Designing a nanobody against a START-like domain protein

The target is a START-like domain-containing protein from Flavobacteriales, and the sequence used may be a single domain of it. The site combines a helix bearing both nonpolar and polar side chains with neighbouring strands and loops rich in aromatic and acidic residues.

Target sequence: MHTDKIKYELEFVIHASPQLLYQYISSPSGLSGWYADNVNVQGDIYTFIWDEAEEKAKLLRKKMDELVKFRWLHVEDDSYFEMRIVVDEITKDVSLIITDFADDEIEMQESKMLWNNQIAELKHVLGSI

Starting nanobody: EVQLVESGGGLVQAGGFLRLSCELRGSTFSTAIMAWFRQAPGKEREFVAGMTASGSSYEFVKGRFTISRDNAKSTVYLQMSSLKPEDTAIYFCARLRKGPPGSPRSAADYWGRGTQVTVSS

Backbone model:
């Protein structure tokens, strides 16, 4: 089913190798450092836990050192969220590209704020290694 | 029990200013993601401004409203300037849950009771 949601992208420069960044966006231990309080994986189902809540997502696609793509289990359309690593050919800067969907502009702005908050945590965790 | 207590609303003439305050009680403020919403009569609630725990701000009333926080007082503020009659609304403080962005749960998990702002022409 095609989605009527708003698709948006965010880009963040991350000071880490693509391989290290991939570990933090793909593995339960890496994601638990910044994206959620705890992450459990069984097969292709990721369970994200924070405070007293949990949400489950299906891993739709992964490519080593490049991307992970997910869909929340409650989603019935073709919307998703994706984290993709790109390296600038000239500067060699590593960027994390977030693709996500929102029901409307208000939800999109809230989600952008939450992404910014969690990316700040990711940068903090990566900077302390 | 988590509570959000707004204050600072009132009647003001167009072109005036107000500062709204919202104190978070019953939860750790320094890690909280705080936001302001408003709802005008007959309209849907809309997002006005937000601030992350690290102090990054998101402001949607361009050039007129500024969000800030004071962790020592467990308080978030909305500084409102150049007020217009269309800014008349009940202003609500909210705490946004810290968790995976874009998850199916509502971003705001606690709401204040609201404070009325009325801007006369």
């Amino acid at each position: 089913m095609h989605t009527d949601k708003i698709k948006y992208e965010l880009e963040f420069v991350i000071h880490a190798s693509p391989q290290l960044l991939y570990q933090y966006i793909s593995s339960p231990s890496g994601l638990s450092g910044w994206y959620a309080d705890n992450v459990n994986v069984q097969g292709d189902i990721y369970t994200f836990i924070w405070d007293e809540a949990e949400e489950k997502a299906k891993l739709l696609r992964k490519k080593m050192d490049e991307l992970v793509k997910f869909r929340w289990l409650h989603v019935e359309d073709d919307s998703y969220f994706e984290m993709r690593i790109v390296v600038d050919e000239i500067t060699k800067d590593v960027s994390l590209i977030i693709t996500d969907f929102a029901d409307d502009e208000i939800e999109m702005q809230e989600s952008k704020m939450l992404w910014n908050n969690q990316i700040a945590e990711l940068k903090h965790v990566l900077g302390s290694i | 029990e988590v509570q959000l207590v707004e204050s600072g609303g009132g009647l003001v003439q167009a072109g005036g200013f107000l500062r709204l305050s919202c104190e978070l009680r019953g939860s750790t403020f320094s890690t909280a993601i705080m936001a302001w919403f408003r709802q005008a009569p007959g309209k849907e609630r809309e997002f006005v401004a937000g601030m992350t725990a690290s102090g990054s701000s998101y402001e949607f009333v361009k050039g007129r409203f500024t969000i800030s926080r004071d962790n020592a007082k467990s308080t978030v503020y909305l500084q409102m300037s150049s007020l217009k009659p269309e800014d008349t609304a009940i202003y609500f403080c909210a705490r946004l849950r810290k968790g995976p962005p874009g998850s199916p749960r509502s971003a705001a998990d606690y709401w204040g009771r609201g404070t009325q702002v009325t801007v006369s022409s």

Every structure and outcome here is a computer prediction, and no binding has been measured. Numbering runs sequentially along each chain, without an antibody scheme. Changed residues always belong to the binder, and the partners they touch belong to the target.

1. Problem: Binder T52 in CDR2 rests against target N117, and P104 in CDR3 against target H74. What do T52A and P104S do? Solution: Predicted affinity is about the same, and the starting design stays. A52 has no lasting contact, and S104 only grazes target E107. Neither original contact seems essential at this stage.

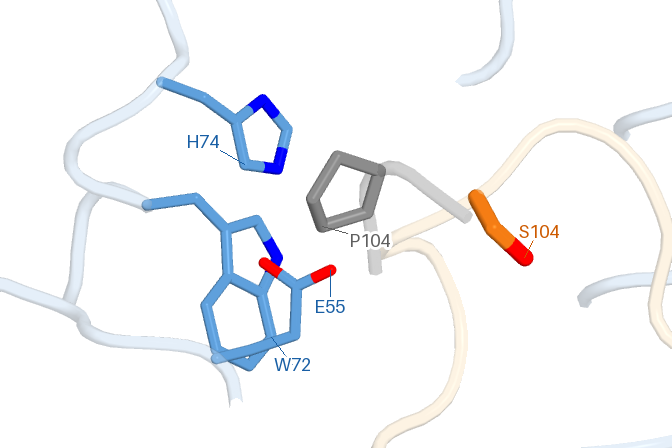
P104S is shown with the old side chain in gray, the new one in orange, and target E55, W72 and H74 in blue. These views use one predicted model apiece and draw its polar contacts as dashes; some don't hold up in repeat predictions, and the text doesn't count them.

2. Problem: In CDR3, G99 lightly touches target Y35, W50 and Q118, while S103 brushes W50, E55 and W72. What follows from G99D with S103G? Solution: Predicted affinity falls, so the variant is dropped. It cannot be placed reliably on the target, leaving its contacts unknown. An aspartate may be unwelcome near the target's own acidic residues.

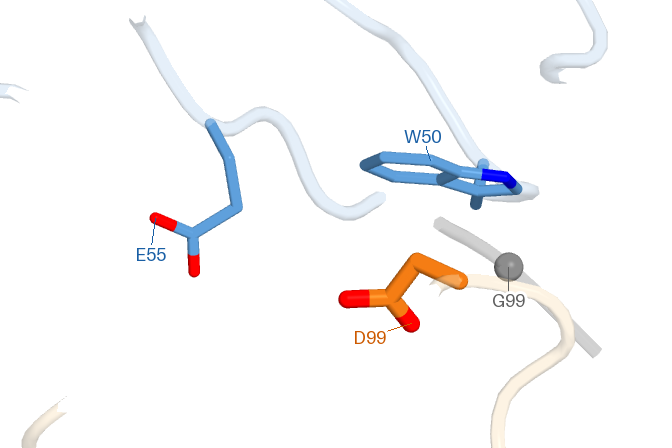
G99D is shown with target W50 and E55.

3. Problem: I33 in CDR1 lies against target M113 and N117. G99 skims target Y35, W50 and Q118, and P101 presses on Y35, L114, W115 and Q118. How do I33V, G99S and P101G fare? Solution: Predicted affinity rises sharply, making this the best design so far. V33 adds target L114, S99 settles against W50, and G101 just reaches D100 and S111. Binder R95 and K98 form salt bridges with target D51 and D37, and the backbone of binder A53 bonds to N117. Removing a rigid proline may let the loop settle differently, though no single change can be credited.

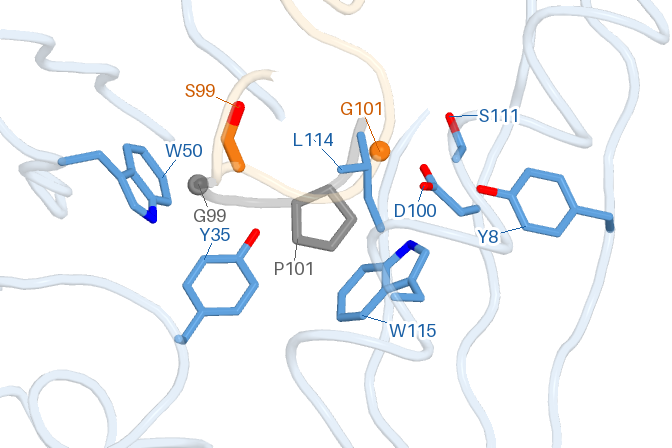
P101G and G99S are shown with target Y8, Y35, W50, D100, S111, L114 and W115.

4. Problem: P100 in CDR3 nestles against target Y35, L114 and W115, while P104 grazes E55. What happens with P100I and P104R? Solution: Predicted affinity holds about level, and neither change is kept. I100 touches target L114, W115 and Q118 and bonds to Y35 through its backbone, while R104 finds no steady partner. Isoleucine probably supplies nonpolar surface much as proline does.

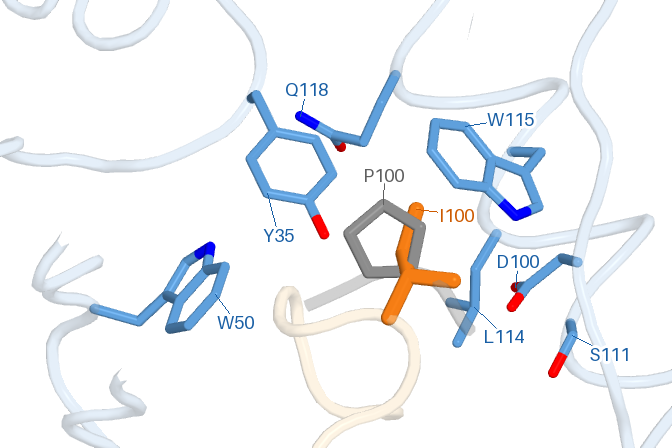
P100I is shown with target residues including Y35, L114, W115 and Q118.

5. Problem: V33 covers target M113, L114 and N117, T52 meets N117, and R105 in CDR3 brushes D103. What is the effect of V33Q, T52Y and R105T? Solution: Predicted affinity is far lower, and the variant is set aside. No dependable pose emerges. The larger glutamine and tyrosine may crowd the target helix where compact side chains fit.

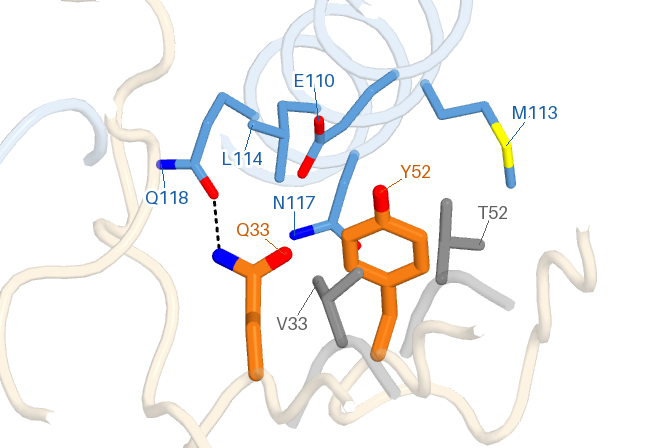
T52Y and V33Q are shown with target E110, M113, L114, N117 and Q118.

6. Problem: Y58 in CDR2 leans on target M113 and hydrogen-bonds to N116, while P100 contacts Y35, L114 and W115. How does Y58R with P100A compare? Solution: Predicted affinity is lower, so both changes are discarded. R58 keeps target M113 and bonds to Q109, but brings its positive charge close to K112. A100 retains only target W115. Charge repulsion and lost nonpolar contact could both contribute.

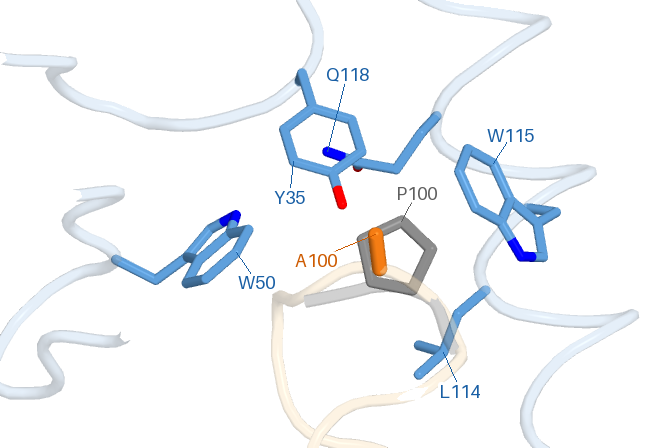
P100A is shown with target Y35, W50, L114, W115 and Q118.

7. Problem: T52 touches target N117, and R97 in CDR3 lies along L114. What do T52P and R97S bring? Solution: Predicted affinity falls steeply, and neither is kept. The modelled complex is too uncertain to show contacts. Proline may distort CDR2, and serine probably lacks the reach of arginine.

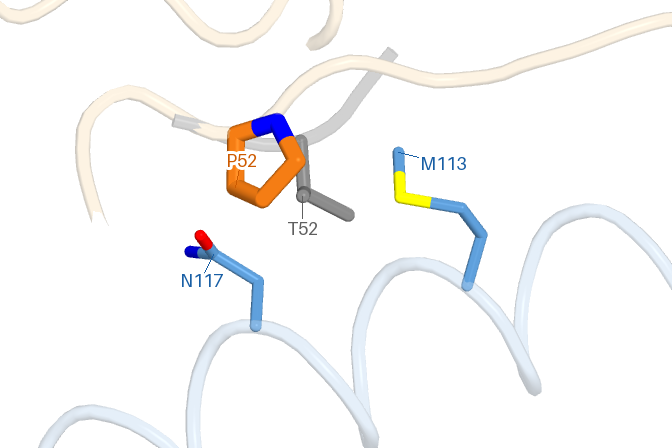
T52P is shown with target M113 and N117.

8. Problem: K98 in CDR3 forms a salt bridge with target D37 and rests on W50, while P100 sits against Y35, L114 and W115. What comes of K98E and P100E? Solution: The variant has much lower predicted affinity and is dropped. Without a trustworthy pose, the cause is conjecture: E98 could repel target D37, and E100 would put a charge in a largely nonpolar patch.

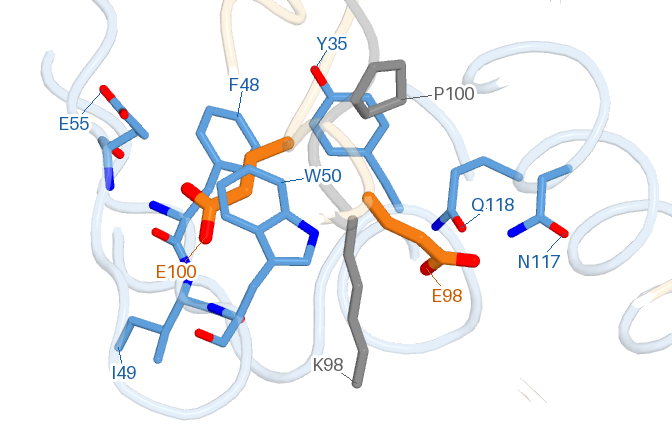
P100E and K98E are laid onto the earlier design's pose, with target residues including Y35, W50, E55 and Q118.

9. Problem: K98 still engages target D37 and W50, whereas S106 in CDR3 has no steady partner. How do K98Q and S106T fare? Solution: Predicted affinity rises, and this becomes the best design so far. Q98 keeps target W50 and bonds to the backbone of D51, while T106 hydrogen-bonds to E54 and E55. Binder R97 gains a bond to target S111, and binder R95 switches from D51 to E52. The new contacts apparently outweigh the loss of lysine's salt bridge.

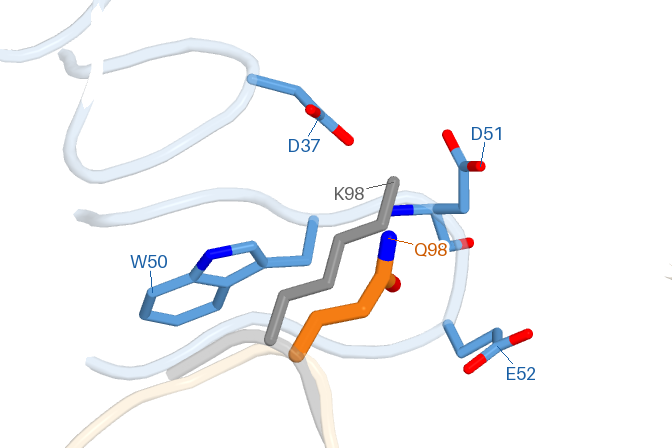
K98Q is shown with target D37, W50, D51 and E52.

10. Problem: L96 in CDR3 contacts target E110 and L114, while G101 only skims Y8, W72, D100, S111 and W115. What happens with L96M and G101H? Solution: Predicted affinity is much higher, and both changes are carried forward. M96 lies against target E110 and M113. H101 meets target W72 and bonds through its backbone to S111, while binder S103 and P104 gain target K5 and E107. Histidine plausibly fills space that glycine leaves empty, but its share cannot be separated from methionine's.

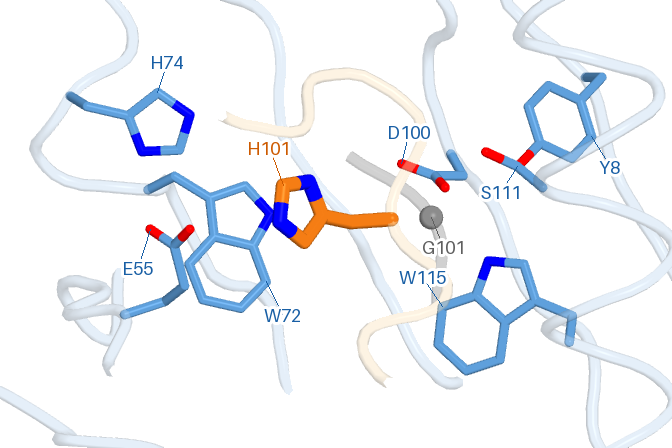
G101H is shown with target Y8, E55, W72, H74, D100, S111 and W115.

11. Problem: The backbone of G102 in CDR3 hydrogen-bonds to target D100, D103 and S111, and S103 bonds to K5 and H74. What do G102S and S103G do? Solution: Predicted affinity is essentially unchanged, so the best design so far stands. S102 bonds to target Y8, D100 and S111, and the G103 backbone to E107, but binder H101 loses its bond to S111. Gains and losses seem to cancel.

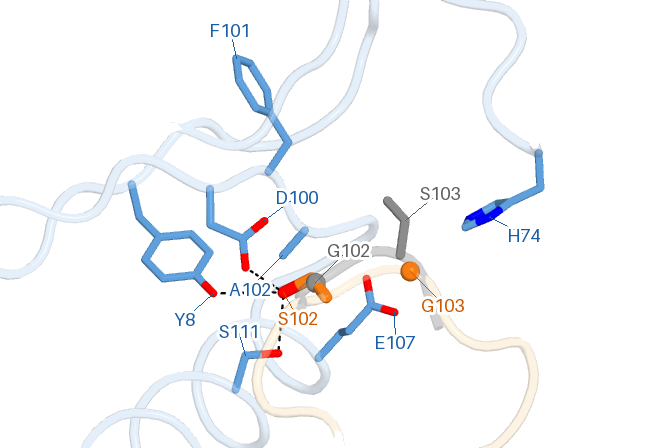
G102S and S103G are shown with target residues including Y8, H74, D100, E107 and S111.

12. Problem: V33 sits against target M113, L114 and N117, and Y110 in CDR3 touches and hydrogen-bonds to E52. What follows from V33S with Y110K? Solution: Predicted affinity falls a long way, and the variant is discarded. S33 bonds to target N117 but gives up M113 and L114, while K110 has no stable contact. Binder R97 also loses target E110 and S111. Reduced packing at either changed position may be responsible.

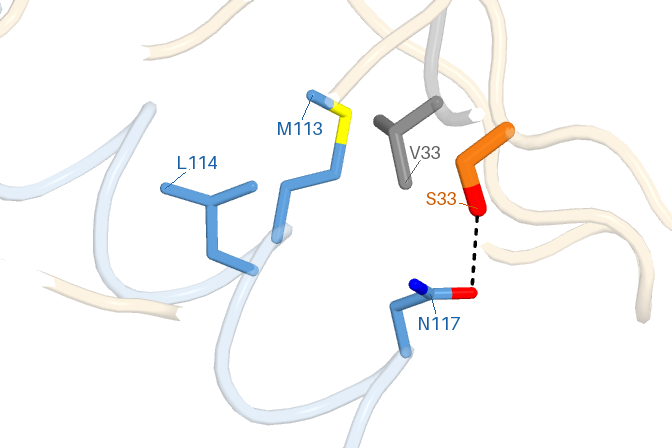
V33S is shown with target M113, L114 and N117.

13. Problem: S103 bonds to target K5 and H74, and D109 in CDR3 rests against E52. How do S103H and D109S compare? Solution: There is little difference in predicted affinity, and neither is adopted. H103 has no lasting partner, whereas S109 and binder Q98 hydrogen-bond to target D51. These gains may offset the lost bonds.

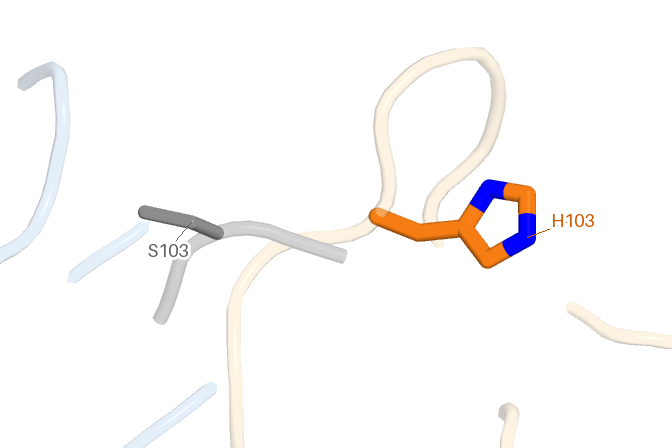
S103H is shown with the old binder laid onto the new pose and no target residue near enough to draw.

14. Problem: M96 touches target E110 and M113, the G102 backbone bonds to D100, D103 and S111, and A107 in CDR3 grazes E110. What is the effect of M96Y, G102Y and A107K? Solution: Predicted affinity is lower, so the changes are dropped. Y96 bonds to target E110, and Y102 trades its backbone bonds for contact with K5 and V75. K107 takes up target S111 and L114, both of which binder R97 loses along with E110. The bulkier residues may displace a more favorable network.

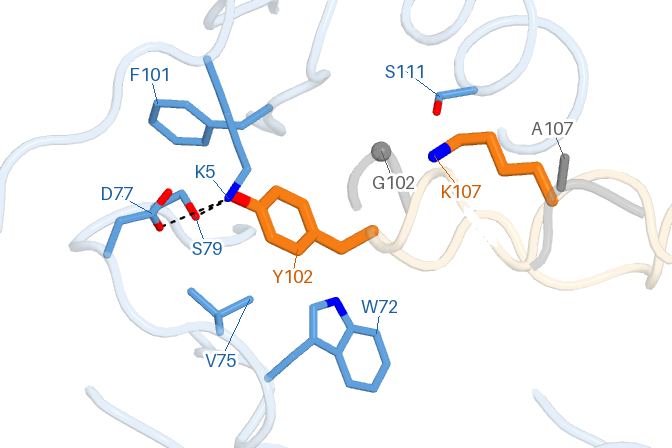
G102Y and A107K are shown with target residues including K5, W72, V75 and S111.

15. Problem: Y58 contacts target M113 and hydrogen-bonds to N116, while Y110 bonds to E52. What comes of Y58F and Y110R? Solution: Predicted affinity stays about the same, and the best design so far is retained. F58 lies against target M113 and N116 without the hydrogen bond, and R110 forms a salt bridge with E52. The ring at binder position 58 may matter more than its hydroxyl.

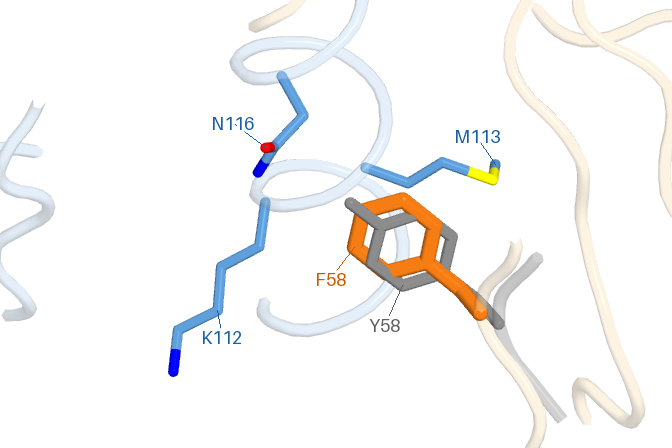
Y58F is shown with target K112, M113 and N116.

16. Problem: Binder A53 in CDR2 bonds through its backbone to target N117. In CDR3, R95 brushes target D51, and Q98 engages W50 and the D51 backbone. How do A53Q, R95Y and Q98L fare? Solution: Predicted affinity falls sharply, and none is kept. The binder shifts position. Q53 preserves the backbone bond, but Y95 has no steady contact and L98 only grazes target W50 and L114. Binder R97 leaves target E110 and S111 for D37 and D51. Losing glutamine's polar anchor may help unseat the loop.

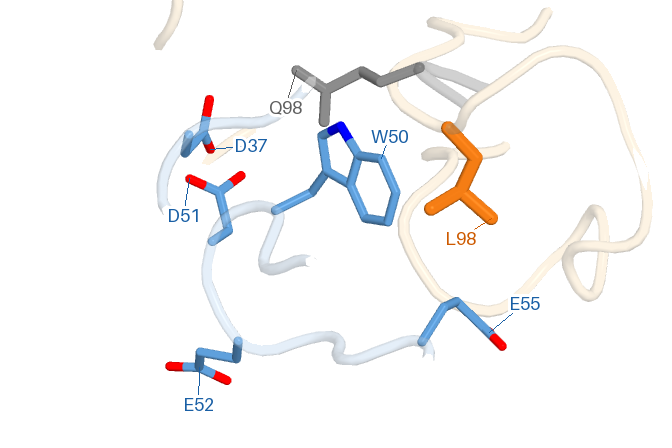
Q98L is shown with target D37, W50, D51, E52 and E55.

17. Problem: V33 contacts target M113, L114 and N117, and S99 touches W50. What happens with V33I and S99T? Solution: Predicted affinity is far lower, so the variant is set aside. Both residues keep their partners, so their own contacts do not explain the result. Binder R97 loses target E110 and S111, and binder Q98 its bond to D51, suggesting that slightly more bulk disturbs CDR3.

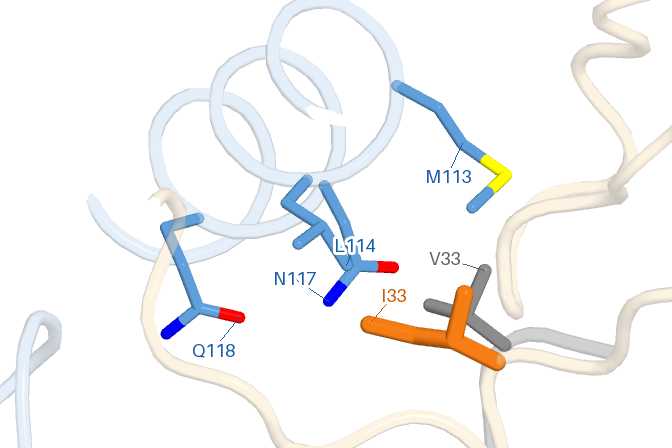
V33I is shown with target M113, L114, N117 and Q118.

18. Problem: R97 forms salt bridges with target E107 and E110, bonds to S111 and lies along L114. P100 touches target Y35, L114, W115 and Q118, with a backbone bond to S111. What do R97F and P100I do? Solution: Predicted affinity falls greatly, and both are discarded. F97 turns to target W50 and A53, while I100 keeps only L114. Since P100I is tolerated in variant 4, losing arginine's charged network is the likelier cause, although the surrounding loop now differs.

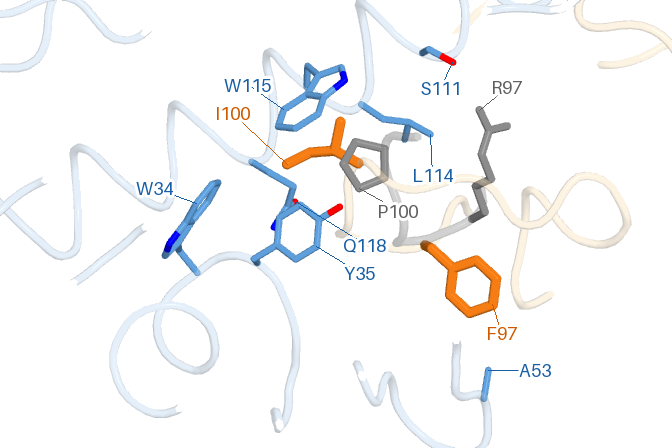
P100I and R97F are shown with target W34, Y35, A53, S111, L114, W115 and Q118.

The best design overall is variant 10, with a confidently modelled interface and far higher predicted affinity than the start. It differs from the starting nanobody by I33V, L96M, K98Q, G99S, P101H and S106T.

Final nanobody: EVQLVESGGGLVQAGGFLRLSCELRGSTFSTAVMAWFRQAPGKEREFVAGMTASGSSYEFVKGRFTISRDNAKSTVYLQMSSLKPEDTAIYFCARMRQSPHGSPRTAADYWGRGTQVTVSS

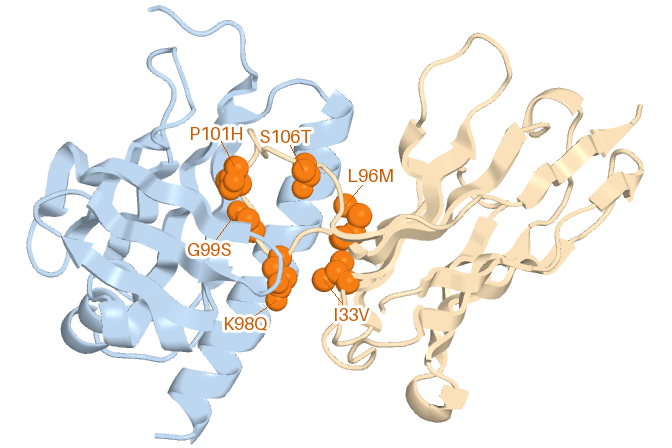
The final complex is shown with the target in pale blue, the binder in pale orange, and side chains that differ from the start as orange spheres.

Along the target helix, the predictions favor closely fitting nonpolar groups around M113 and L114: a compact valine at binder position 33, an aromatic ring at 58 and methionine at 96, supported by framework F37, F47 and F60. They also favor a small residue at binder position 52 beside target N117, and arginine at 97 to pair with target E107 and E110.

Further along CDR3, the favored pattern places Q98 and a small S99 against target W50, a nonpolar P100 among target Y35, L114 and W115, and H101 against target W72. Binder position 102 suits glycine or serine, which preserve backbone hydrogen bonds, while positions 103, 104 and 109 appear more forgiving.

Because the changes come in groups, individual warnings remain inferences. The predictions argue against acidic residues at binder positions 98 to 100, positive charge beside target K112, polar residues at binder position 33, extra bulk at 33, 99 or 102, and changes that pull binder R97 away from the helix.